The target is a hemerythrin-like domain-containing protein from Cyclobacteriaceae.

Target sequence: MGKPLKRHPAFVPVSRDHHFGLLLVWKIRQGQEKGIDPERLHNYVKYFFSTHLEPHFSLEEKVIFSFMAKNDLLRKEVEGQHKAIRKLFKKLDVLKEDELSAQLTELCLLVEAHIRFEERKLFQYLQVELQSKELEKMEEKVAAIHNPITEEWEDKFWIK

Starting binder sequence: MLSLEERFDLMEELLKELQTRFDFTFLDVHLEELEEIREADVSEEEKEEVLDEMAEELMEVYAIMAKEAGIPPEEIERMRRRIRRILRASQ

Predicted starting complex, target first:
């Protein structure tokens, strides 16, 4: 059985979240290119992370990764990516202004790389390795927890 | 009416144009998937079906990105019409 051509329904909700994650990266880059005060960028990152990204990570860890053995190398890698992103996000709160812009850039790189890893490697791996019954069970668990991302932020610094 | 090859070419053109404008790793994934589908040892009907699904997804993703970027509705609809040309039902 070759590589699946379609995203299994179990992963569709989290793949849709990834659109907003990539949009976060784009918004921060727009703000940096336009010379927007890094504190305004950081405020949006705090909103997005607490409201959307952290619940998304928690769902993946509690539901999706739980179908993988704890010593699975891909599981270790993706969990490490989550830890690195959370660590950098927490670090932003204590940085001086001259360090903040550079670390926001690094956060964008980590988020982009993480999303690509999940979409091209992790989800493809799981679609091949898990039995249909396991994927159906995962789909049910994801549906029970997942909340679609909505954008409700007033300081639209990325426009213009 | 677009041939299967013309549908692949148009999808690739639109993905590259949008990737340039938005610089998203998401669209890199779609470009890789497109090439994999084009080269897959499956029926032409299966390839046509997957292209329809990719075009529907691209229309949704573009609408989200364009709205958040403040692109005028008239321009959003113009791009969506370009993407819709890939769909078999629109031909």
């Amino acid at each position: 059985m070759g590589k699946p051509l379609k995203r299994h329904p179990a992963f569709v909700p989290v793949s849709r979240d990834h659109h907003f994650g990539l949009l976060l990266v784009w918004k921060i880059r727009q703000g940096q290119e336009k010379g927007i005060d890094p504190e305004r960028l950081h405020n949006y990152v705090k909103y997005f992370f607490s409201t959307h990204l952290e619940p998304h990570f928690s769902l993946e860890e509690k539901v999706i990764f739980s179908f993988m053995a704890k010593n699975d190398l891909l599981r270790k890698e993706v969990e490490g990516q989550h830890k690195a992103i959370r660590k950098l996000f927490k670090k932003l709160d204590v940085l001086k202004e001259d360090e903040l812009s550079a670390q926001l850039t690094e956060l964008c790189l980590l988020v982009e790389a993480h999303i690509r890893f999940e979409e091209r490697k992790l989800f493809q791996y799981l679609q091949v390795e898990l039995q249909s019954k396991e994927l159906e069970k995962m789909e049910e668990k994801v549906a029970a927890i997942h909340n679609p991302i909505t954008e409700e932020w007033e300081d639209k610094f990325w426009i213009k | 009416m677009l041939s299967l090859e013309e549908r692949f070419d148009l999808m690739e053109e639109l993905l590259k144009e949008l990737q340039t404008r938005f610089d998203f790793t998401f669209l890199d994934v779609h470009l890789e998937e497109l090439e994999e589908i084009r080269e897959a040892d499956v029926s032409e009907e299966e390839k046509e079906e997957v292209l329809d699904e990719m075009a529907e997804e691209l229309m949704e993703v573009y609408a989200i990105m364009a709205k958040e970027a403040g692109i005028p509705p008239e321009e959003i609809e113009r791009m969506r019409r370009r993407i819709r040309r890939i769909l078999r039902a629109s031909q």

None of these binders has been made or assayed, so every structure and binding outcome described here is a prediction.

## Step 1: Val29Met

Problem: What does Val29Met, in the binder's second helix, do to binding?

Solution: Predicted binding is much stronger, and this design becomes the parent, the base for further substitutions. Valine rests against target Arg116 and Arg120, whereas the longer, flexible methionine keeps only Arg116. Elsewhere, binder Asp23 gains a backbone hydrogen bond to target Trp26, and binder Glu68 a salt bridge to target Lys156. The local contacts do not explain the gain, which may come from these wider adjustments.

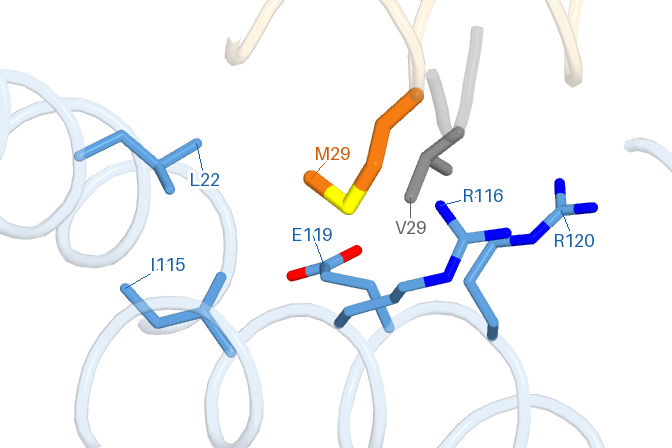
Val29Met, with the old side chain in gray, the new in orange, and target residues including Arg116, Glu119 and Arg120 in blue. Throughout, dashed lines are the polar contacts of just the one model drawn; the text goes by what most predictions agree on, which may be fewer bonds.

## Step 2: Glu60Asp

Problem: Glu60Asp shortens an acidic side chain in the third helix. What follows?

Solution: Predicted binding is about the same, so the parent stays. Glutamate forms a salt bridge with target Arg16, which aspartate hardly reaches. That bridge appears to contribute little.

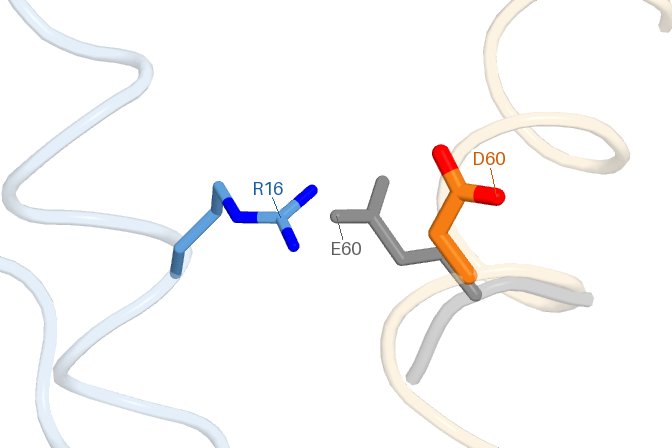
Glu60Asp beside target Arg16.

## Step 3: Phe24Tyr

Problem: How does the binder respond to Phe24Tyr, in the loop after its first helix?

Solution: There is little change in predicted binding, and Phe24 is kept. Phenylalanine lies against target Trp26, while tyrosine meets target Leu22 and hydrogen-bonds to the backbone of His19. Binder Phe22 and Asp23 lose their backbone hydrogen bonds to target Trp26, so gains and losses may cancel.

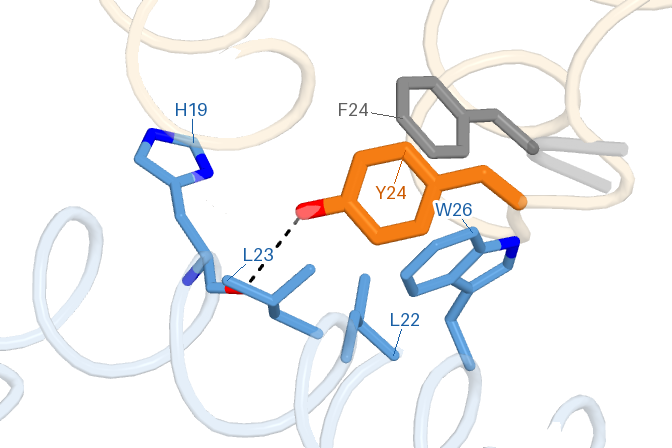
Phe24Tyr among target His19, Leu22, Leu23 and Trp26.

## Step 4: Phe26Gln

Problem: In the same loop, Phe26Gln trades an aromatic ring for an amide. What is the effect?

Solution: Predicted binding holds roughly level, and the parent is retained. Phenylalanine touches target Leu22 and Trp26, but glutamine keeps only Leu22. The binder shifts, and its Thr25 gains a hydrogen bond to target Glu112, perhaps making up for the missing ring.

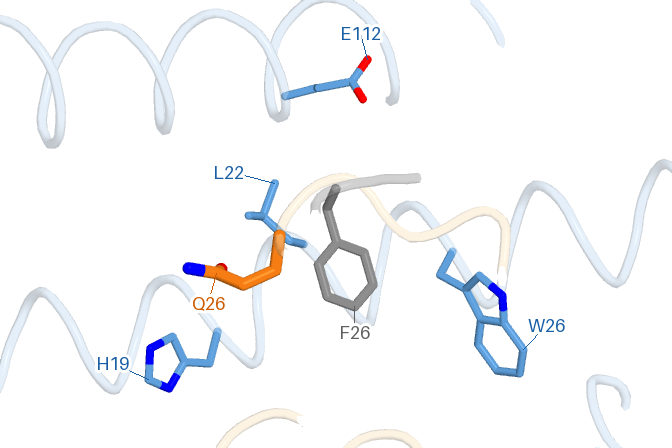
Phe26Gln with target His19, Leu22, Trp26 and Glu112.

## Step 5: Glu53Gln and Glu68Gln

Problem: What happens when Glu53Gln and Glu68Gln remove two charges from the third helix?

Solution: The pair gives stronger predicted binding and is carried forward. Gln53 gives up a salt bridge to target Lys6 but still lies against it, and adds a hydrogen bond to the backbone of target Arg7. Gln68 exchanges salt bridges to target Lys27 and Lys156 for a hydrogen bond to Lys27, and no longer holds a negative charge beside target Glu151. The backbone bond and the relief of repulsion could each help, but neither substitution is tried alone.

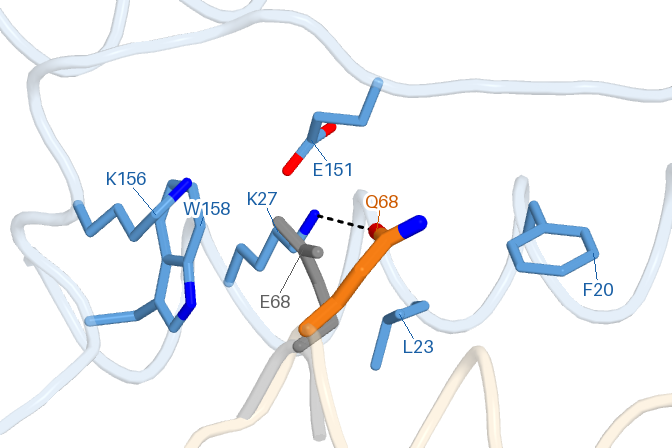
Glu68Gln with target Leu23, Lys27, Glu151, Lys156 and Trp158.

## Step 6: Phe26Gly and Met79Ile

Problem: How does the loop substitution Phe26Gly fare alongside Met79Ile in the fourth helix?

Solution: Predicted binding is stronger, and both join the parent. Gly26 lacks the ring's contact with target Trp26 and only grazes Leu22 and Arg116. However, binder Phe24 now reaches target Leu23, and binder Thr25 settles on target Leu22 and Val25. Glycine may let the loop fit this hydrophobic patch more closely. Position 79 has no lasting target contact before or after, though it could act through the fold.

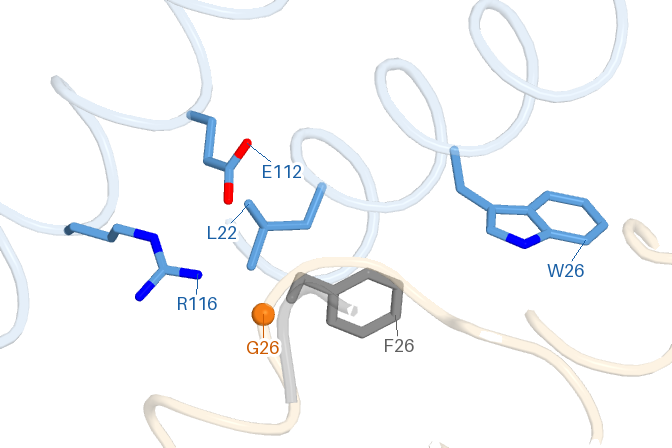
Phe26Gly near target Leu22, Trp26, Glu112 and Arg116.

## Step 7: Glu60Asp

Problem: What does Glu60Asp do in the present parent?

Solution: It leaves predicted binding essentially unchanged and is not kept. Here Glu60 simply leans on target Arg16, and aspartate adds a salt bridge to it. Binder Glu57 loses its own bridge to that arginine, so one acid seems merely to replace another.

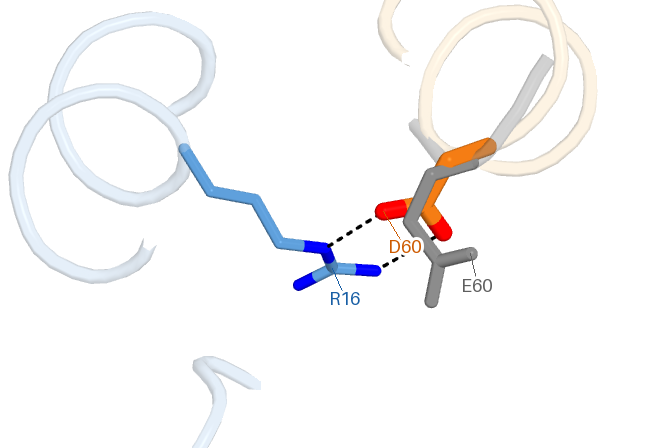
Glu60Asp and target Arg16.

## Step 8: Thr25Pro and Gln91Ala

Problem: What comes of Thr25Pro in the first loop together with Gln91Ala at the binder's C-terminus?

Solution: Predicted binding weakens, so the parent stands. Proline keeps threonine's contacts with target Leu22 and Val25 but exchanges Glu112 for Trp26. It also removes a hydroxyl and restricts the backbone, which may suit this loop poorly. Neither residue at position 91 steadily touches the target, but its share of the effect cannot be separated.

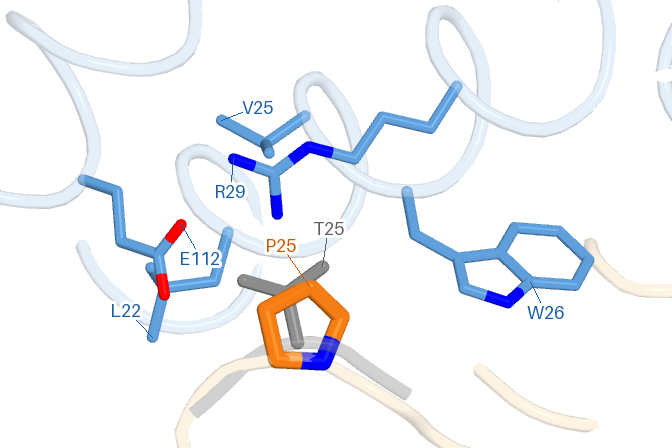
Thr25Pro with target Leu22, Val25, Trp26 and Glu112.

## Step 9: Val50His

Problem: Val50His places a polar ring in the third helix. How does binding respond?

Solution: The prediction is about the same, and Val50 remains. Both side chains sit against target Leu5 and Lys6, and histidine also reaches Pro4. Binder Glu49 gains a salt bridge to target Lys6 while binder Glu33 loses one to target Arg120, plausibly an even trade.

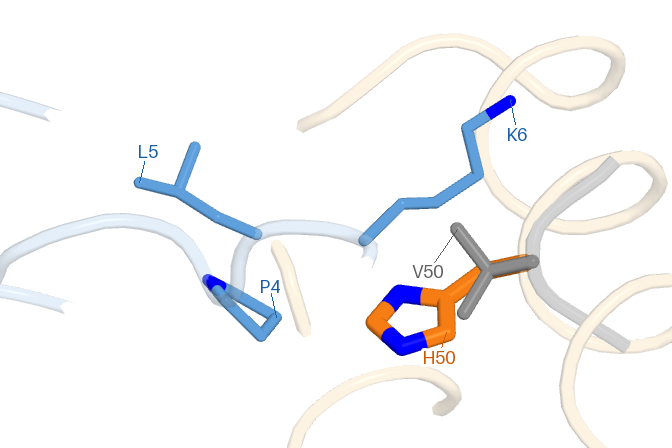
Val50His beside target Pro4, Leu5 and Lys6.

## Step 10: Met29Ile and Glu49Asp

Problem: What results from Met29Ile in the second helix and Glu49Asp in the third?

Solution: Weaker binding is predicted, and neither is kept. In this parent, Met29 spans target Arg116, Glu119 and Arg120, whereas the shorter, branched isoleucine meets only Arg116. Either acid at position 49 just brushes target Lys6. Lost reach at position 29 is a possible cause, although the pairing leaves this open.

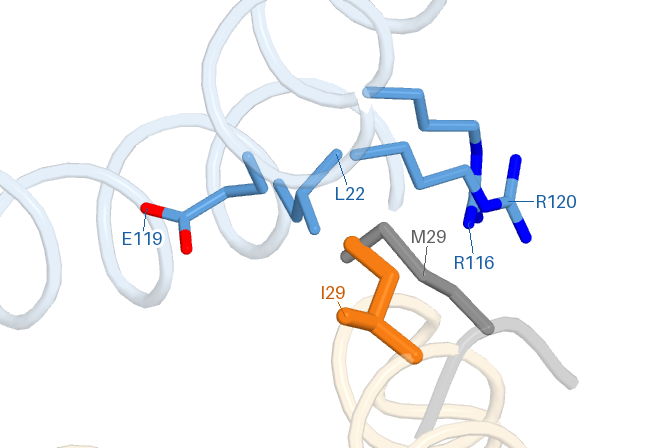
Met29Ile with target Leu22, Arg116, Glu119 and Arg120.

## Step 11: Glu33Leu and Glu49Arg

Problem: Glu33Leu and Glu49Arg replace acids in the second and third helices. What is the outcome?

Solution: Predicted binding is much weaker, and the parent stays. Leu33 loses glutamate's salt bridge to target Arg120, and Arg49 loses the faint contact with target Lys6. The binder also moves, with its Asp28 replacing its Glu36 as a partner for Arg120. Making the binder less negative probably suits these basic target residues badly, though neither substitution is isolated.

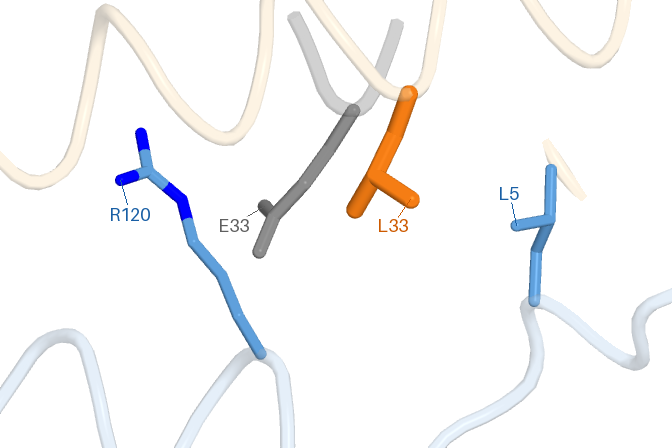
Glu33Leu with target Leu5 and Arg120.

## Step 12: Glu60Lys

Problem: What does reversing a third-helix charge with Glu60Lys do?

Solution: Predicted binding hardly moves, and Glu60 is retained. Glutamate rests on target Arg16, while lysine puts a like charge near it, and binder Glu57 loses contact with target His19. The contacts do not explain the lack of a penalty, but together with the aspartate results it suggests a tolerant position.

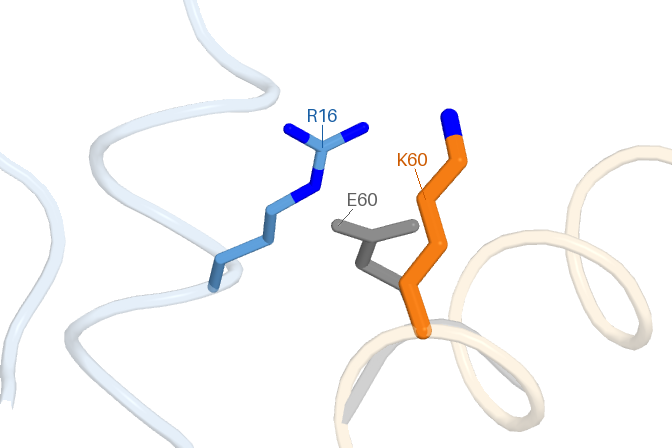
Glu60Lys next to target Arg16.

## Step 13: Val50Tyr and Glu57Asn

Problem: How do Val50Tyr and Glu57Asn, both in the third helix, affect binding?

Solution: Together they make predicted binding weaker and are set aside. Tyr50 keeps target Leu5 but loses Lys6. Glu57 lies across target Arg16 and His19, forming a salt bridge to the arginine and hydrogen bonds to its backbone and to the histidine. The shorter, neutral asparagine only hydrogen-bonds to Arg16. Thinning this network may be costly, as may the bulk of tyrosine.

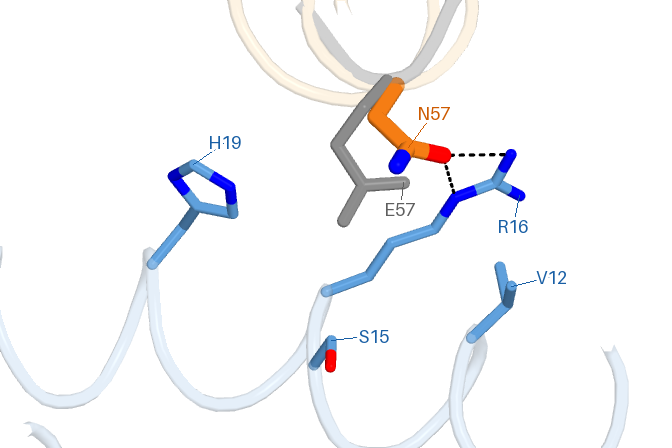
Glu57Asn among target Val12, Ser15, Arg16 and His19.

## Step 14: Gly26Pro and Ala69Leu

Problem: What follows from Gly26Pro in the first loop and Ala69Leu at the end of the third helix?

Solution: Binding is predicted to be far weaker, so neither is adopted. Pro26 rests on target Leu22, and Leu69 touches target Trp26 as alanine does. Binder Thr25, however, comes away from target Leu22, Val25 and Glu112. Either a stiffer loop or extra bulk beside the tryptophan could displace it.

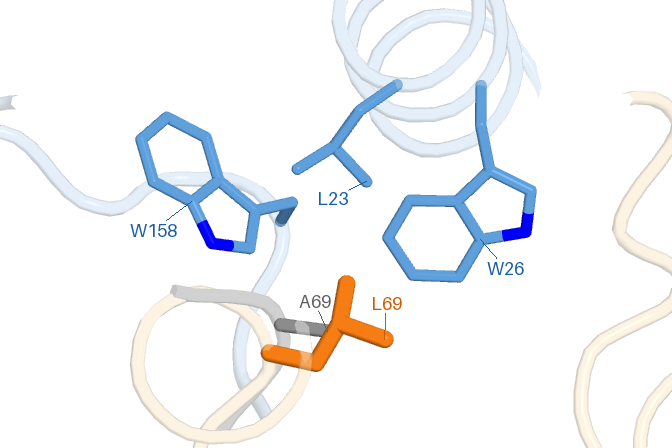
Ala69Leu near target Leu23, Trp26 and Trp158.

## Step 15: Asp28Asn and Gly70Met

Problem: Asp28Asn alters the second helix, and Gly70Met the loop after the third. How does the design fare?

Solution: Predicted binding is much weaker, and the parent is kept. Asn28 loses aspartate's salt bridge to target Arg116. Gly70 only skims target Ile159, whereas methionine reaches target Leu23, Trp26 and Lys27. Meanwhile, binder Thr25 leaves target Leu22 and Val25, and binder Glu33 loses its bridge to target Arg120. These losses seem to outweigh the new contacts, and either substitution could be responsible.

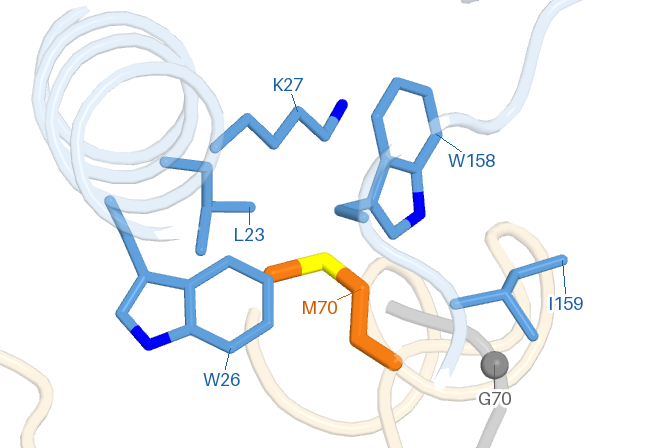
Gly70Met with target Leu23, Trp26, Lys27, Trp158 and Ile159.

## Step 16: Phe22Leu and Glu57Asp

Problem: What is the effect of Phe22Leu in the first helix combined with Glu57Asp in the third?

Solution: The result is weaker predicted binding, and both are dropped. Leu22 of the binder preserves the backbone hydrogen bond to target Trp26. Asp57 keeps the salt bridge to target Arg16 and the hydrogen bond to His19, but loses the close packing against both and the bond to the arginine's backbone. Length may therefore matter at position 57, although binder Thr25 also slips off target Leu22 and Val25.

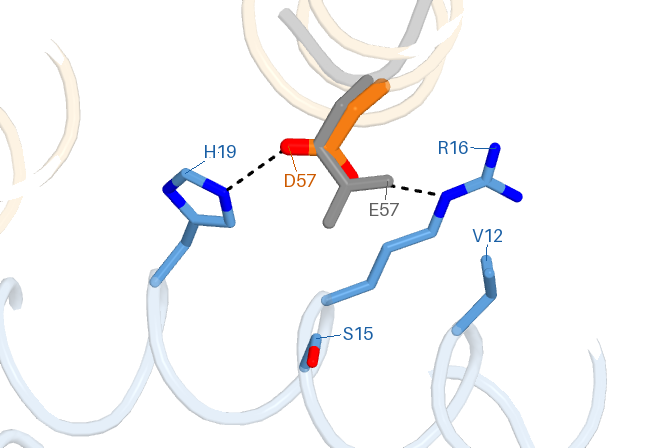
Glu57Asp with target Val12, Ser15, Arg16 and His19.

## Step 17: Glu49Leu and Ala69Phe

Problem: Glu49Leu and Ala69Phe make the third helix more hydrophobic. What happens?

Solution: Predicted binding becomes far weaker, leaving the parent in place. Leu49 loses the slight contact with target Lys6. Phe69 keeps target Trp26 and adds Trp158, yet binder Thr25 again parts from target Leu22 and Val25. As in step 14, a large residue at position 69 may crowd the interface, but both cases include a second substitution.

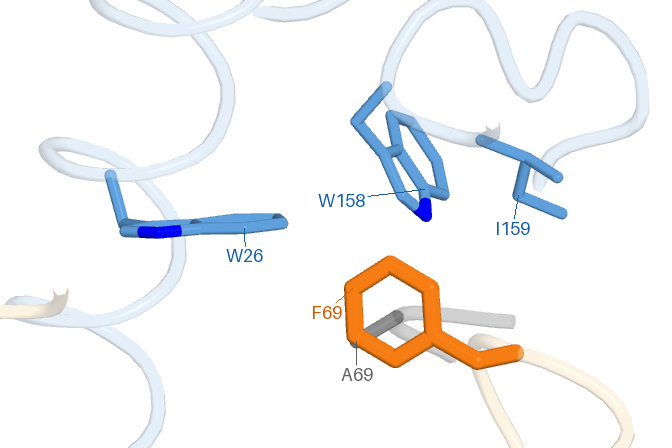
Ala69Phe beside target Trp26, Trp158 and Ile159.

## The resulting binder

The best design is the parent from step 6, carrying Phe26Gly, Val29Met, Glu53Gln, Glu68Gln and Met79Ile. Its predicted binding is much stronger than that of the starting binder, and its interface is modelled with confidence.

Final binder sequence: MLSLEERFDLMEELLKELQTRFDFTGLDMHLEELEEIREADVSEEEKEEVLDQMAEELMEVYAIMAKQAGIPPEEIERIRRRIRRILRASQ

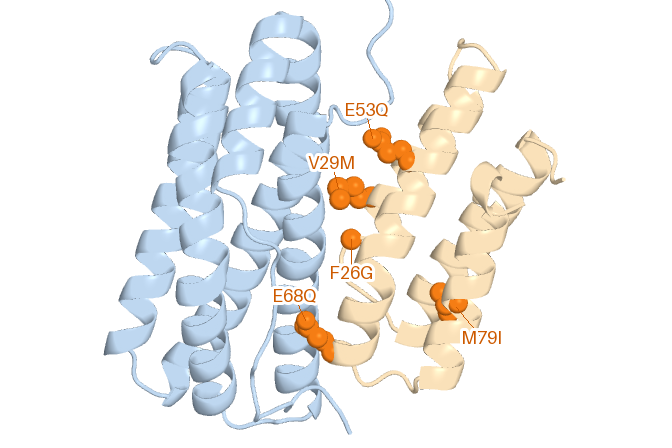
The whole final complex, with the target in pale blue, the binder in pale orange and side chains that differ from the start as orange spheres.

## What this target wants

At the target's hydrophobic patch of Leu22, Leu23, Val25 and Trp26, the predictions favor a binder loop of Phe24, Thr25 and a flexible Gly26, with small residues at positions 69 and 70. Opposite target Arg116 and Arg120, they favor a long methionine at position 29, surrounded by acids at 28, 32, 33 and 36. Val29Met is the only gain traced to a single substitution.

Along the third helix, the favored design has a full-length glutamate at position 57 for target Arg16 and His19, and nonpolar residues at 61, 64 and 65 over target Phe20. Neutral amides at 53 and 68 hydrogen-bond to the target's Arg7 backbone and Lys27, respectively. Position 60 tolerates either charge.

The predictions argue against proline at 25 or 26, bulk at 69 or 70, shorter side chains at 29 or 57, and loss of the acids at 28 or 33, though most of this evidence comes from paired substitutions. Added contacts bring no predicted benefit in the designs where binder Thr25 lifts off the hydrophobic patch.